A minibinder for a Bacillota Nudix hydrolase domain-containing protein

Target sequence: MQYPKHIVYVTGIIENEQGEILMIKSSYRPGWEPPGGIVELGEDAITAVVREVKEETGYDVKITGILSVVQNTGSPGSEAKFGLVFKGEPTGGQAQTSAESLAVAWLPPDQALELIQAEGMKVRVLDALAFAGKVNFKAYISKPSFQVVRELR

Starting binder, 67 residues: SSRYKIKLYSTENLTEDDEKKLKLFESPLWPEVEKAFKEIISGGYSSSEMAEKYKALSKRIKELKNQ

The two are predicted to dock like this:
């Protein structure tokens, strides 16, 4: 009998000195989102988010904190995931697209939120904006519709 | 004219929905949205409270698209 498996996903909320956040236009999900991806075997979560930001946006970043843990508990048609949301800032590089990112932008948070279509990605940005020194936890389901089912602040 | 130019890099055409939203951000009415948003994020609200207030703002944003 195999143990249950969850995908571990990382998201980078990267903020520049103007208060803009780094966003990508996804090639496989509707709308815009912060850069991120799956943690691969053999790397830690901070390494994963730095790698994903570089691959998807072209920017080098420094991670300065962890903001929240977001869990999709899974359901028929929706995979179970743990999301770690990190705060960071750019340290170098320049904008580049990739197979997974059709566009890269620095956006004020109000504009960023309006371009996001996936509710789980909106939650990640709002958690970052609400961060007050204590890591948030949220669990949600995506089907039949997006619903937060547990929150710890 | 626009208060703020978005720093954007793209090697492919954006969707029609994206282009409409980017154009809306340059509307002379967008400062109203920006002010409302700043009040939401500075109000000491929890993330869930911000989400509810942002839903109301998002409805207002849809009304701006119709003007």
């Amino acid at each position: 009998m195999q143990y249950p498996k969850h995908i571990v996903y990382v998201t980078g909320i990267i903020e520049n000195e103007q208060g803009e956040i780094l966003m990508i236009k996804s090639s496989y999900r509707p709308g815009w989102e912060p850069p991120g991806g799956i943690v691969e075997l053999g790397e830690d979560a901070i390494t994963a988010v730095v790698r994903e930001v570089k691959e998807e946006t072209g920017y080098d970043v420094k991670i300065t904190g962890i903001l929240s843990v977001v869990q999709n508990t899974g359901s028929p048609g929706s995979e179970a995931k743990f999301g770690l949301v990190f705060k960071g800032e750019p340290t170098g590089g320049q904008a580049q697209t990739s197979a997974e990112s059709l566009a890269v932008a620095w956006l004020p948070p109000d504009q960023a939120l309006e371009l996001i279509q996936a509710e789980g990605m909106k939650v990640r940005v709002l958690d970052a904006l609400a961060f007050a020194g204590k890591v948030n936890f949220k669990a949600y389901i995506s089907k039949p519709s997006f619903q937060v089912v547990r929150e710890l602040r | 004219s626009s208060r703020y130019k978005i720093k954007l890099y793209s090697t492919e055409n954006l969707t029609e929905d994206d282009e409409k939203k980017l154009k809306l951000f340059e509307s002379p009415l967008w400062p109203e949205v920006e002010k409302a948003f700043k009040e939401i994020i500075s109000g000491g609200y929890s993330s869930s409270e911000m989400a509810e207030k942002y839903k109301a703002l998002s409805k207002r944003i849809k009304e701006l698209k119709n003007q």

The site covered the target's strand from L102 to L107, nearby K25 and W32, helical stretches at P109 to L115 and L126 to A130, and K138 and E151. All complexes here were modelled, and all binding outcomes are predictions rather than measurements. Every replacement was in the binder, and each round was compared with the current lead, initially the starting design.

Round 1 changed L to Y at position 8, E to T at 12, K to Q at 21 and S to A at 46. In a word, predicted binding was worse. Y8 shifted from target A105 to W32 and A103, and Q21 lost a hydrogen bond to the target's E114 backbone. Binder K7 also lost its salt bridge to target E20.

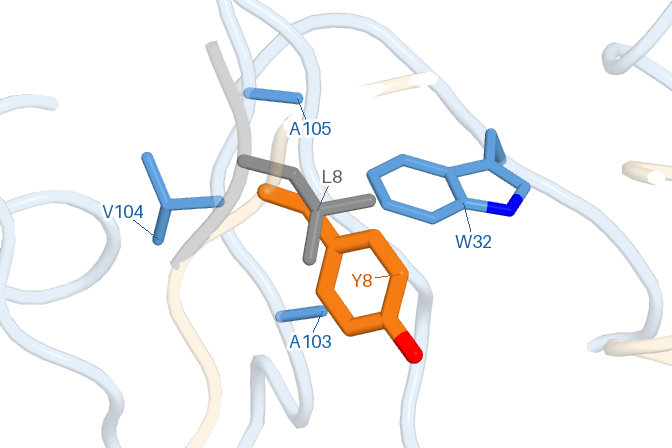
L to Y at position 8 near target W32, A103 and A105, with the old side chain gray, the new one orange and target residues blue. The close-ups each come from a single predicted structure, whose polar contacts are dashed; the text counts only contacts that most of the models share.

Round 2 changed L to V at position 8, Y to T at 9, S to G at 10 and D to E at 18. Binding would probably be improved, and this became the current lead. T9 kept the backbone hydrogen bond to target V104, and the longer E18 still bonded to target K25 and W32. Binder N13 gained a hydrogen bond to the target's L102 backbone, though other bonds disappeared and no single replacement could be credited.

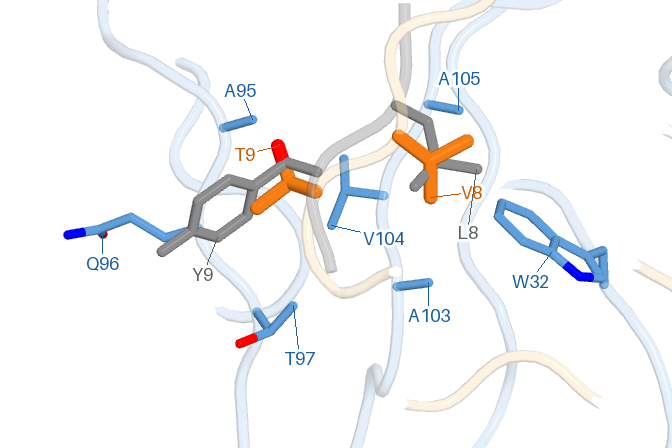
Y to T at position 9 and L to V at 8 beside target A95 and A103 to A105.

Round 3 changed L to F at position 14, E to Q at 18, E to K at 34 and Y to I at 54. In the model, these seemed to hurt binding badly. Neutral Q18 lost the salt bridge to target K25, F14 left target W32, and I54 could not hydrogen-bond to target E114.

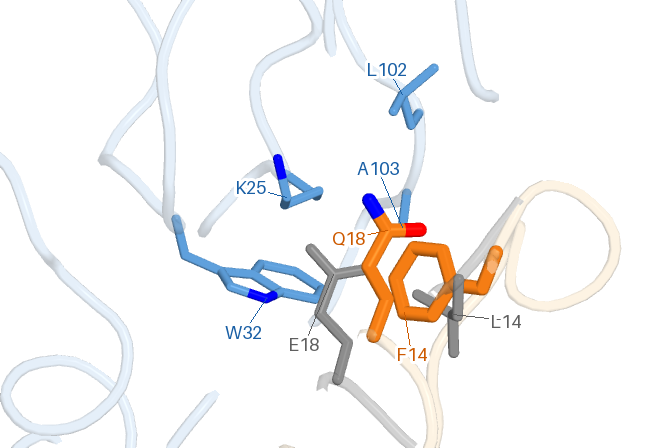
E to Q at position 18 and L to F at 14 near target K25, W32 and A103, with the old binder laid onto the new pose.

Round 4 changed I to E at position 6, K to L at 21, L to F at 22 and E to K at 34. The call was that predicted binding went up, making this the current lead. Where L22 had made no steady contact, F22 reached target W32, L107 and L115, a hydrophobic patch suited to an aromatic ring. L21 lay against target E114 and L115, and K34 removed a like charge beside target D110. Any of these may have helped, while E6 gave up contact with target L107.

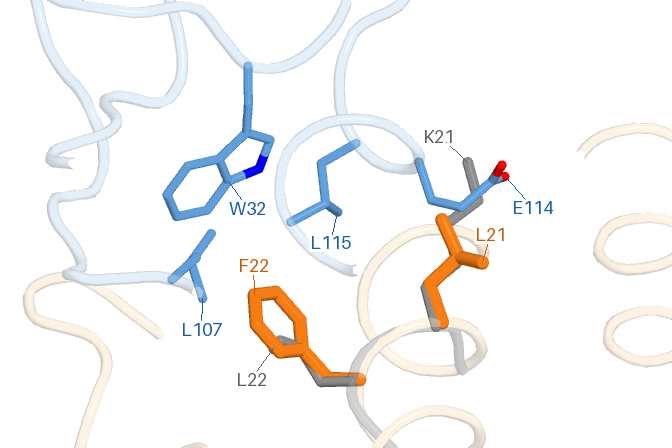
K to L at position 21 and L to F at 22 among target W32, L107, E114 and L115.

Round 5 changed L to K at position 14, F to Y at 25, Y to R at 45 and S to T at 48. The prediction, in short, was far worse. No reliable complex emerged, so contacts could not explain it. In the current lead, L14 had covered target W32, and F25 had rested on target Q111, E114 and L115.

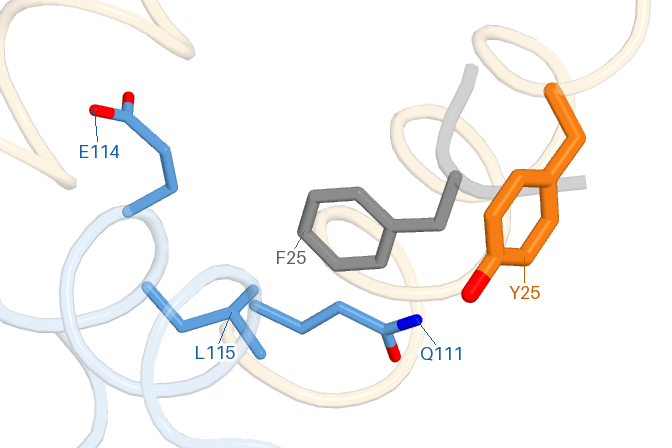
F to Y at position 25 near target Q111, E114 and L115, laid onto the earlier design's pose.

Round 6 changed T to H at position 9, T to S at 15, F to G at 22 and F to N at 25. Binding was expected to be severely compromised. H9 touched more of the target, but G22 had no side chain to offer and N25 only grazed target Q111. Removing both rings probably left target L115 poorly covered.

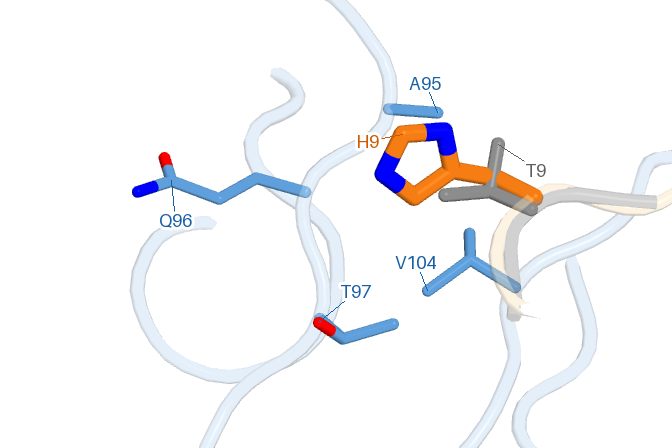
T to H at position 9 beside target A95, Q96, T97 and V104.

Round 7 changed E to Y at position 18, F to Y at 25, S to H at 47 and S to K at 48. These appeared very harmful to modelled binding, and the binder found no dependable placement. Small S47 had hydrogen-bonded to target D127, K138 and E151, an arrangement that bulkier residues may not fit.

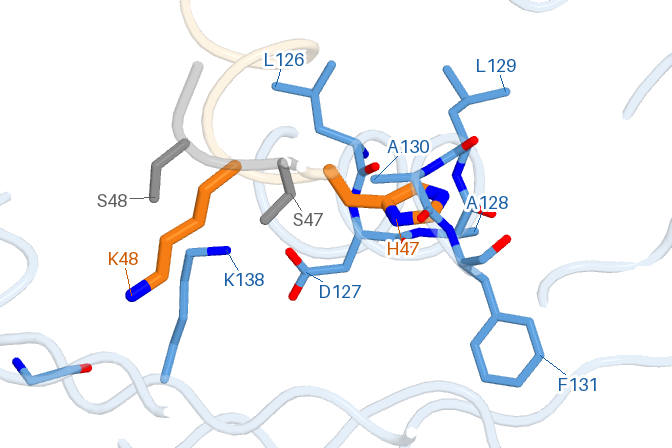
S to H at position 47 and S to K at 48 near target D127 and K138, laid onto the earlier design's pose.

Round 8 changed V to D at position 8, F to K at 37, Y to F at 54 and K to Q at 62. Predicted binding was sharply down. K37 gained a salt bridge to target E114 but lost the ring's packing against target P109 and L113. F54 lacked the hydroxyl that had bonded to target E114, and D8 left target A105.

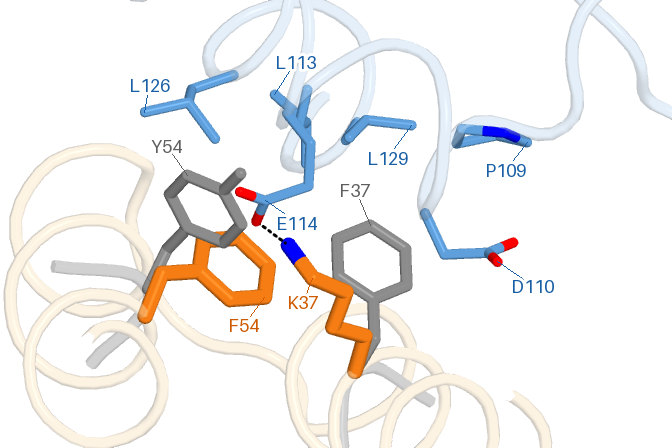
F to K at position 37 and Y to F at 54 near target P109, L113 and E114.

Round 9 changed L to F at position 21, F to Y at 25, A to V at 51 and S to L at 58. The computed verdict was much worse. Y25 hydrogen-bonded to the target's Q111 backbone but no longer covered E114 and L115. Both L58 and the unchanged Y54 lost a hydrogen bond to target E114, and V51's added hydrophobic contacts apparently did not compensate.

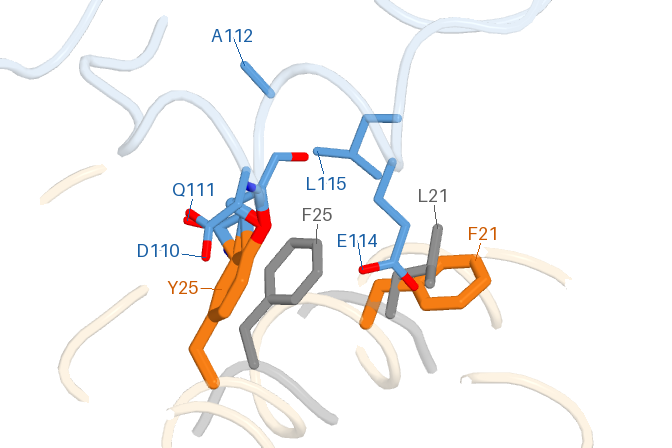
F to Y at position 25 and L to F at 21 near target Q111, E114 and L115.

Round 10 changed W to R at position 30, F to T at 37, S to R at 47 and I to Y at 61. Binding would probably be greatly weakened. R30 traded aromatic packing for a salt bridge to target D110, T37 no longer reached target P109 or L113, and R47 lost the serine's hydrogen bonds. Y61 made no lasting contact.

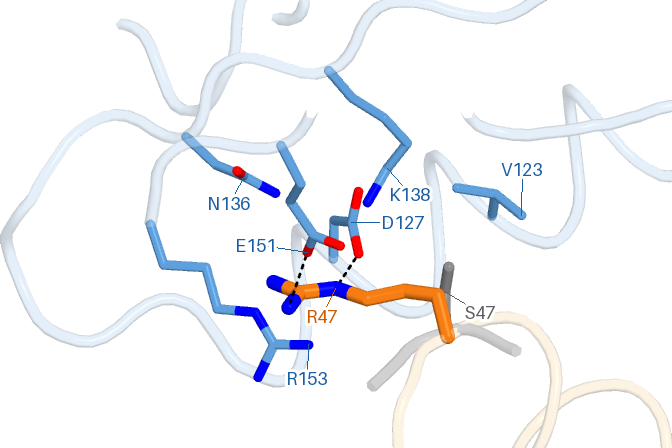
S to R at position 47 near target D127, K138 and E151, with the old binder laid onto the new pose.

Round 11 changed F to Y at position 22, K to R at 34, S to Q at 58 and I to L at 61. The set seemed to damage predicted binding heavily. Y22 kept target L115 but lost W32 and L107, suggesting that a hydroxyl fitted this patch poorly. Q58 lost the hydrogen bond to target E114, although R34 gained a salt bridge to target D110.

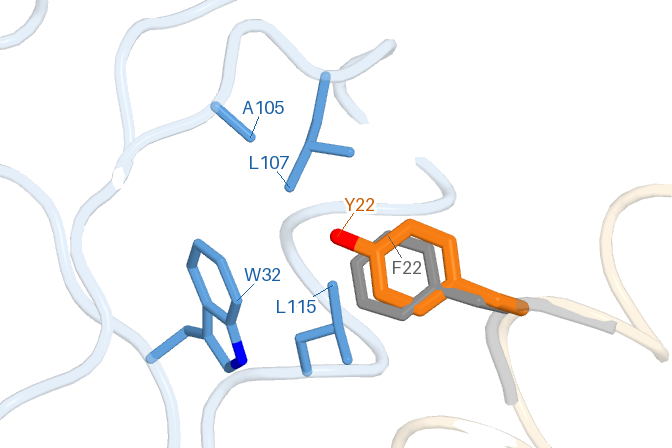
F to Y at position 22 near target W32, L107 and L115.

Round 12 changed V to P at position 8, G to S at 10, I to F at 41 and M to L at 50. The forecast for binding was steeply down. F41 gained packing against target L113, L126 and L129, but P8 moved from target A105 to W32, and binder K7 lost its salt bridge. Proline may have distorted the segment lying along the target strand.

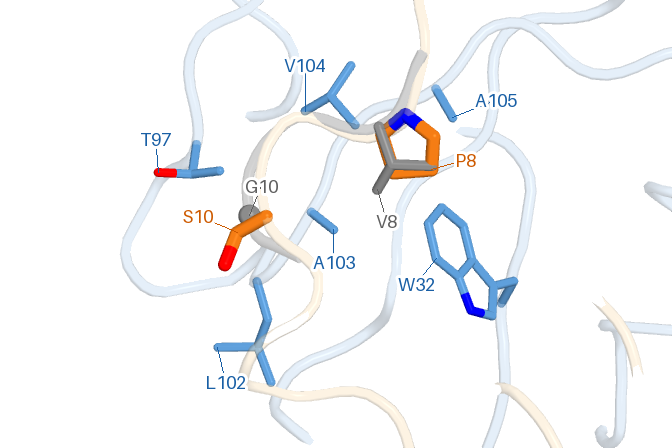
V to P at position 8 and G to S at 10 near target W32, A103 and A105.

Round 13 changed G to N at position 10, N to D at 13, F to L at 22 and K to E at 59. Summed up, the prediction was worse. D13, lacking asparagine's side-chain donor, lost the bond to the target's L102 backbone. L22 again made no steady contact, consistent with leucine being too short.

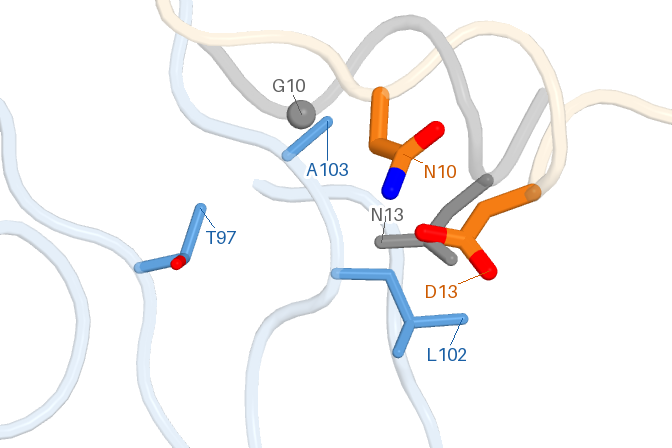
N to D at position 13 and G to N at 10 near target T97, L102 and A103.

Round 14 changed T to Y at position 9, L to F at 14, F to L at 25 and S to H at 48. Modelled binding was badly compromised. Y9 regained its original contacts, but F14 again left target W32, L25 touched only target Q111, and H48 lost the hydrogen bond to target E151.

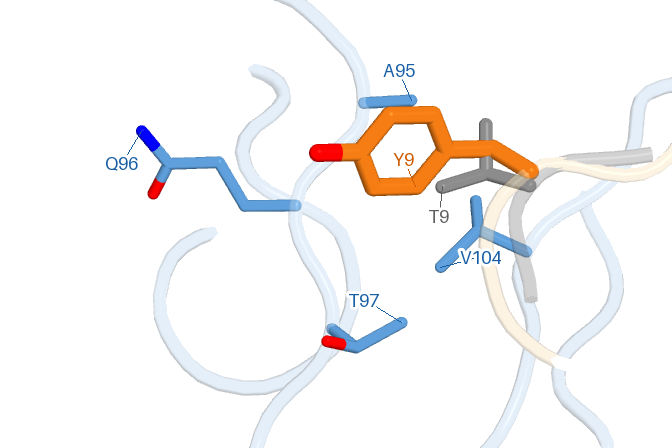
T to Y at position 9 beside target A95, Q96, T97 and V104.

Round 15 changed E to D at position 18, F to Y at 22, F to L at 25 and S to T at 47. These looked very costly to predicted binding. D18 and T47 kept most of their polar partners, but positions 18, 22 and 25 all lost contact with target L115, which may have mattered more.

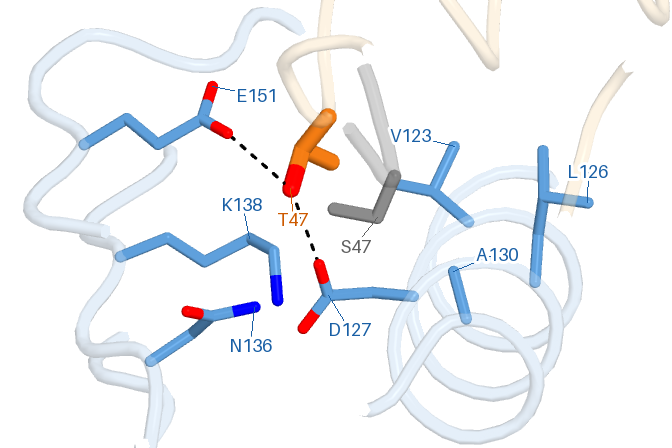
S to T at position 47 among target D127, K138 and E151.

Round 16 changed T to S at position 9, K to H at 34, I to V at 41 and M to I at 50. Computed binding was roughly flat, and the current lead stayed. S9 kept the backbone bond to target V104, H34 hydrogen-bonded to target D110, and I50 still met target A130. V41, like its predecessor, only brushed the target.

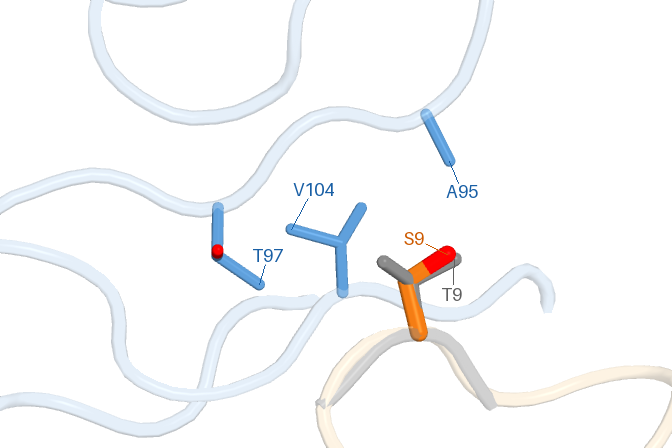
T to S at position 9 beside target A95, T97 and V104.

Round 17 changed F to E at position 22, F to L at 25, F to L at 37 and S to P at 47. The predicted result was far worse, with no trustworthy complex to inspect. Three interface rings and a hydrogen-bonding hydroxyl were removed together, so their effects could not be separated.

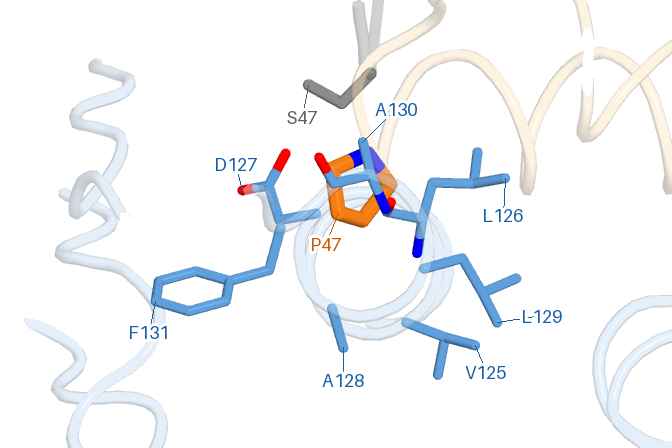
S to P at position 47 near target L126, D127 and A130, laid onto the earlier design's pose.

The best design came from round 4 and carried the replacements of rounds 2 and 4. It was predicted to bind far better than the start, with a confidently modelled interface.

Final binder: SSRYKEKVTGTENLTEDEEKLFKLFESPLWPEVKKAFKEIISGGYSSSEMAEKYKALSKRIKELKNQ

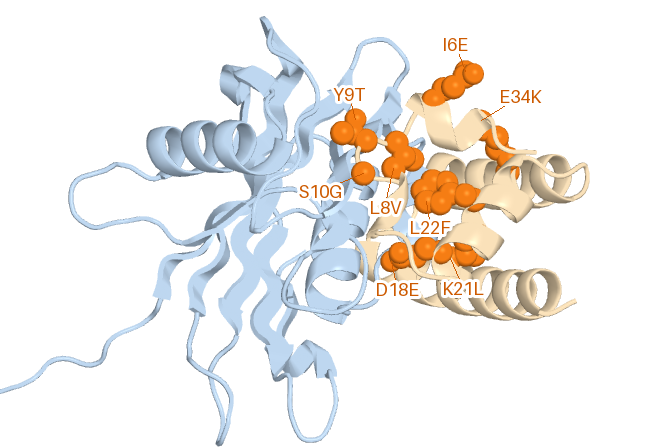
The final complex, with the target pale blue, the binder pale orange and side chains that differ from the start as orange spheres.

Because replacements always came in groups, the preferences at each position remained inferences. The predictions favored a hydrophobic center, with binder F22 against target W32, L107 and L115, F25 against Q111, E114 and L115, and F37 against P109 and L113. Binder L14, L21 and W30 extended that cover. Around it they favored an acidic residue at 18 for target K25 and W32, N13 for the target's L102 backbone, Y54 and S58 for target E114, and small serines at 47 and 48 for the target's D127, K138 and E151 cluster. Position 9 kept its backbone bond with varied side chains, and position 34 accepted K or H beside target D110.

The predictions argued against shrinking the central phenylalanines, adding hydroxyls at 22 or 25, enlarging the serines at 47, 48 or 58, and trading aromatic packing for a new salt bridge.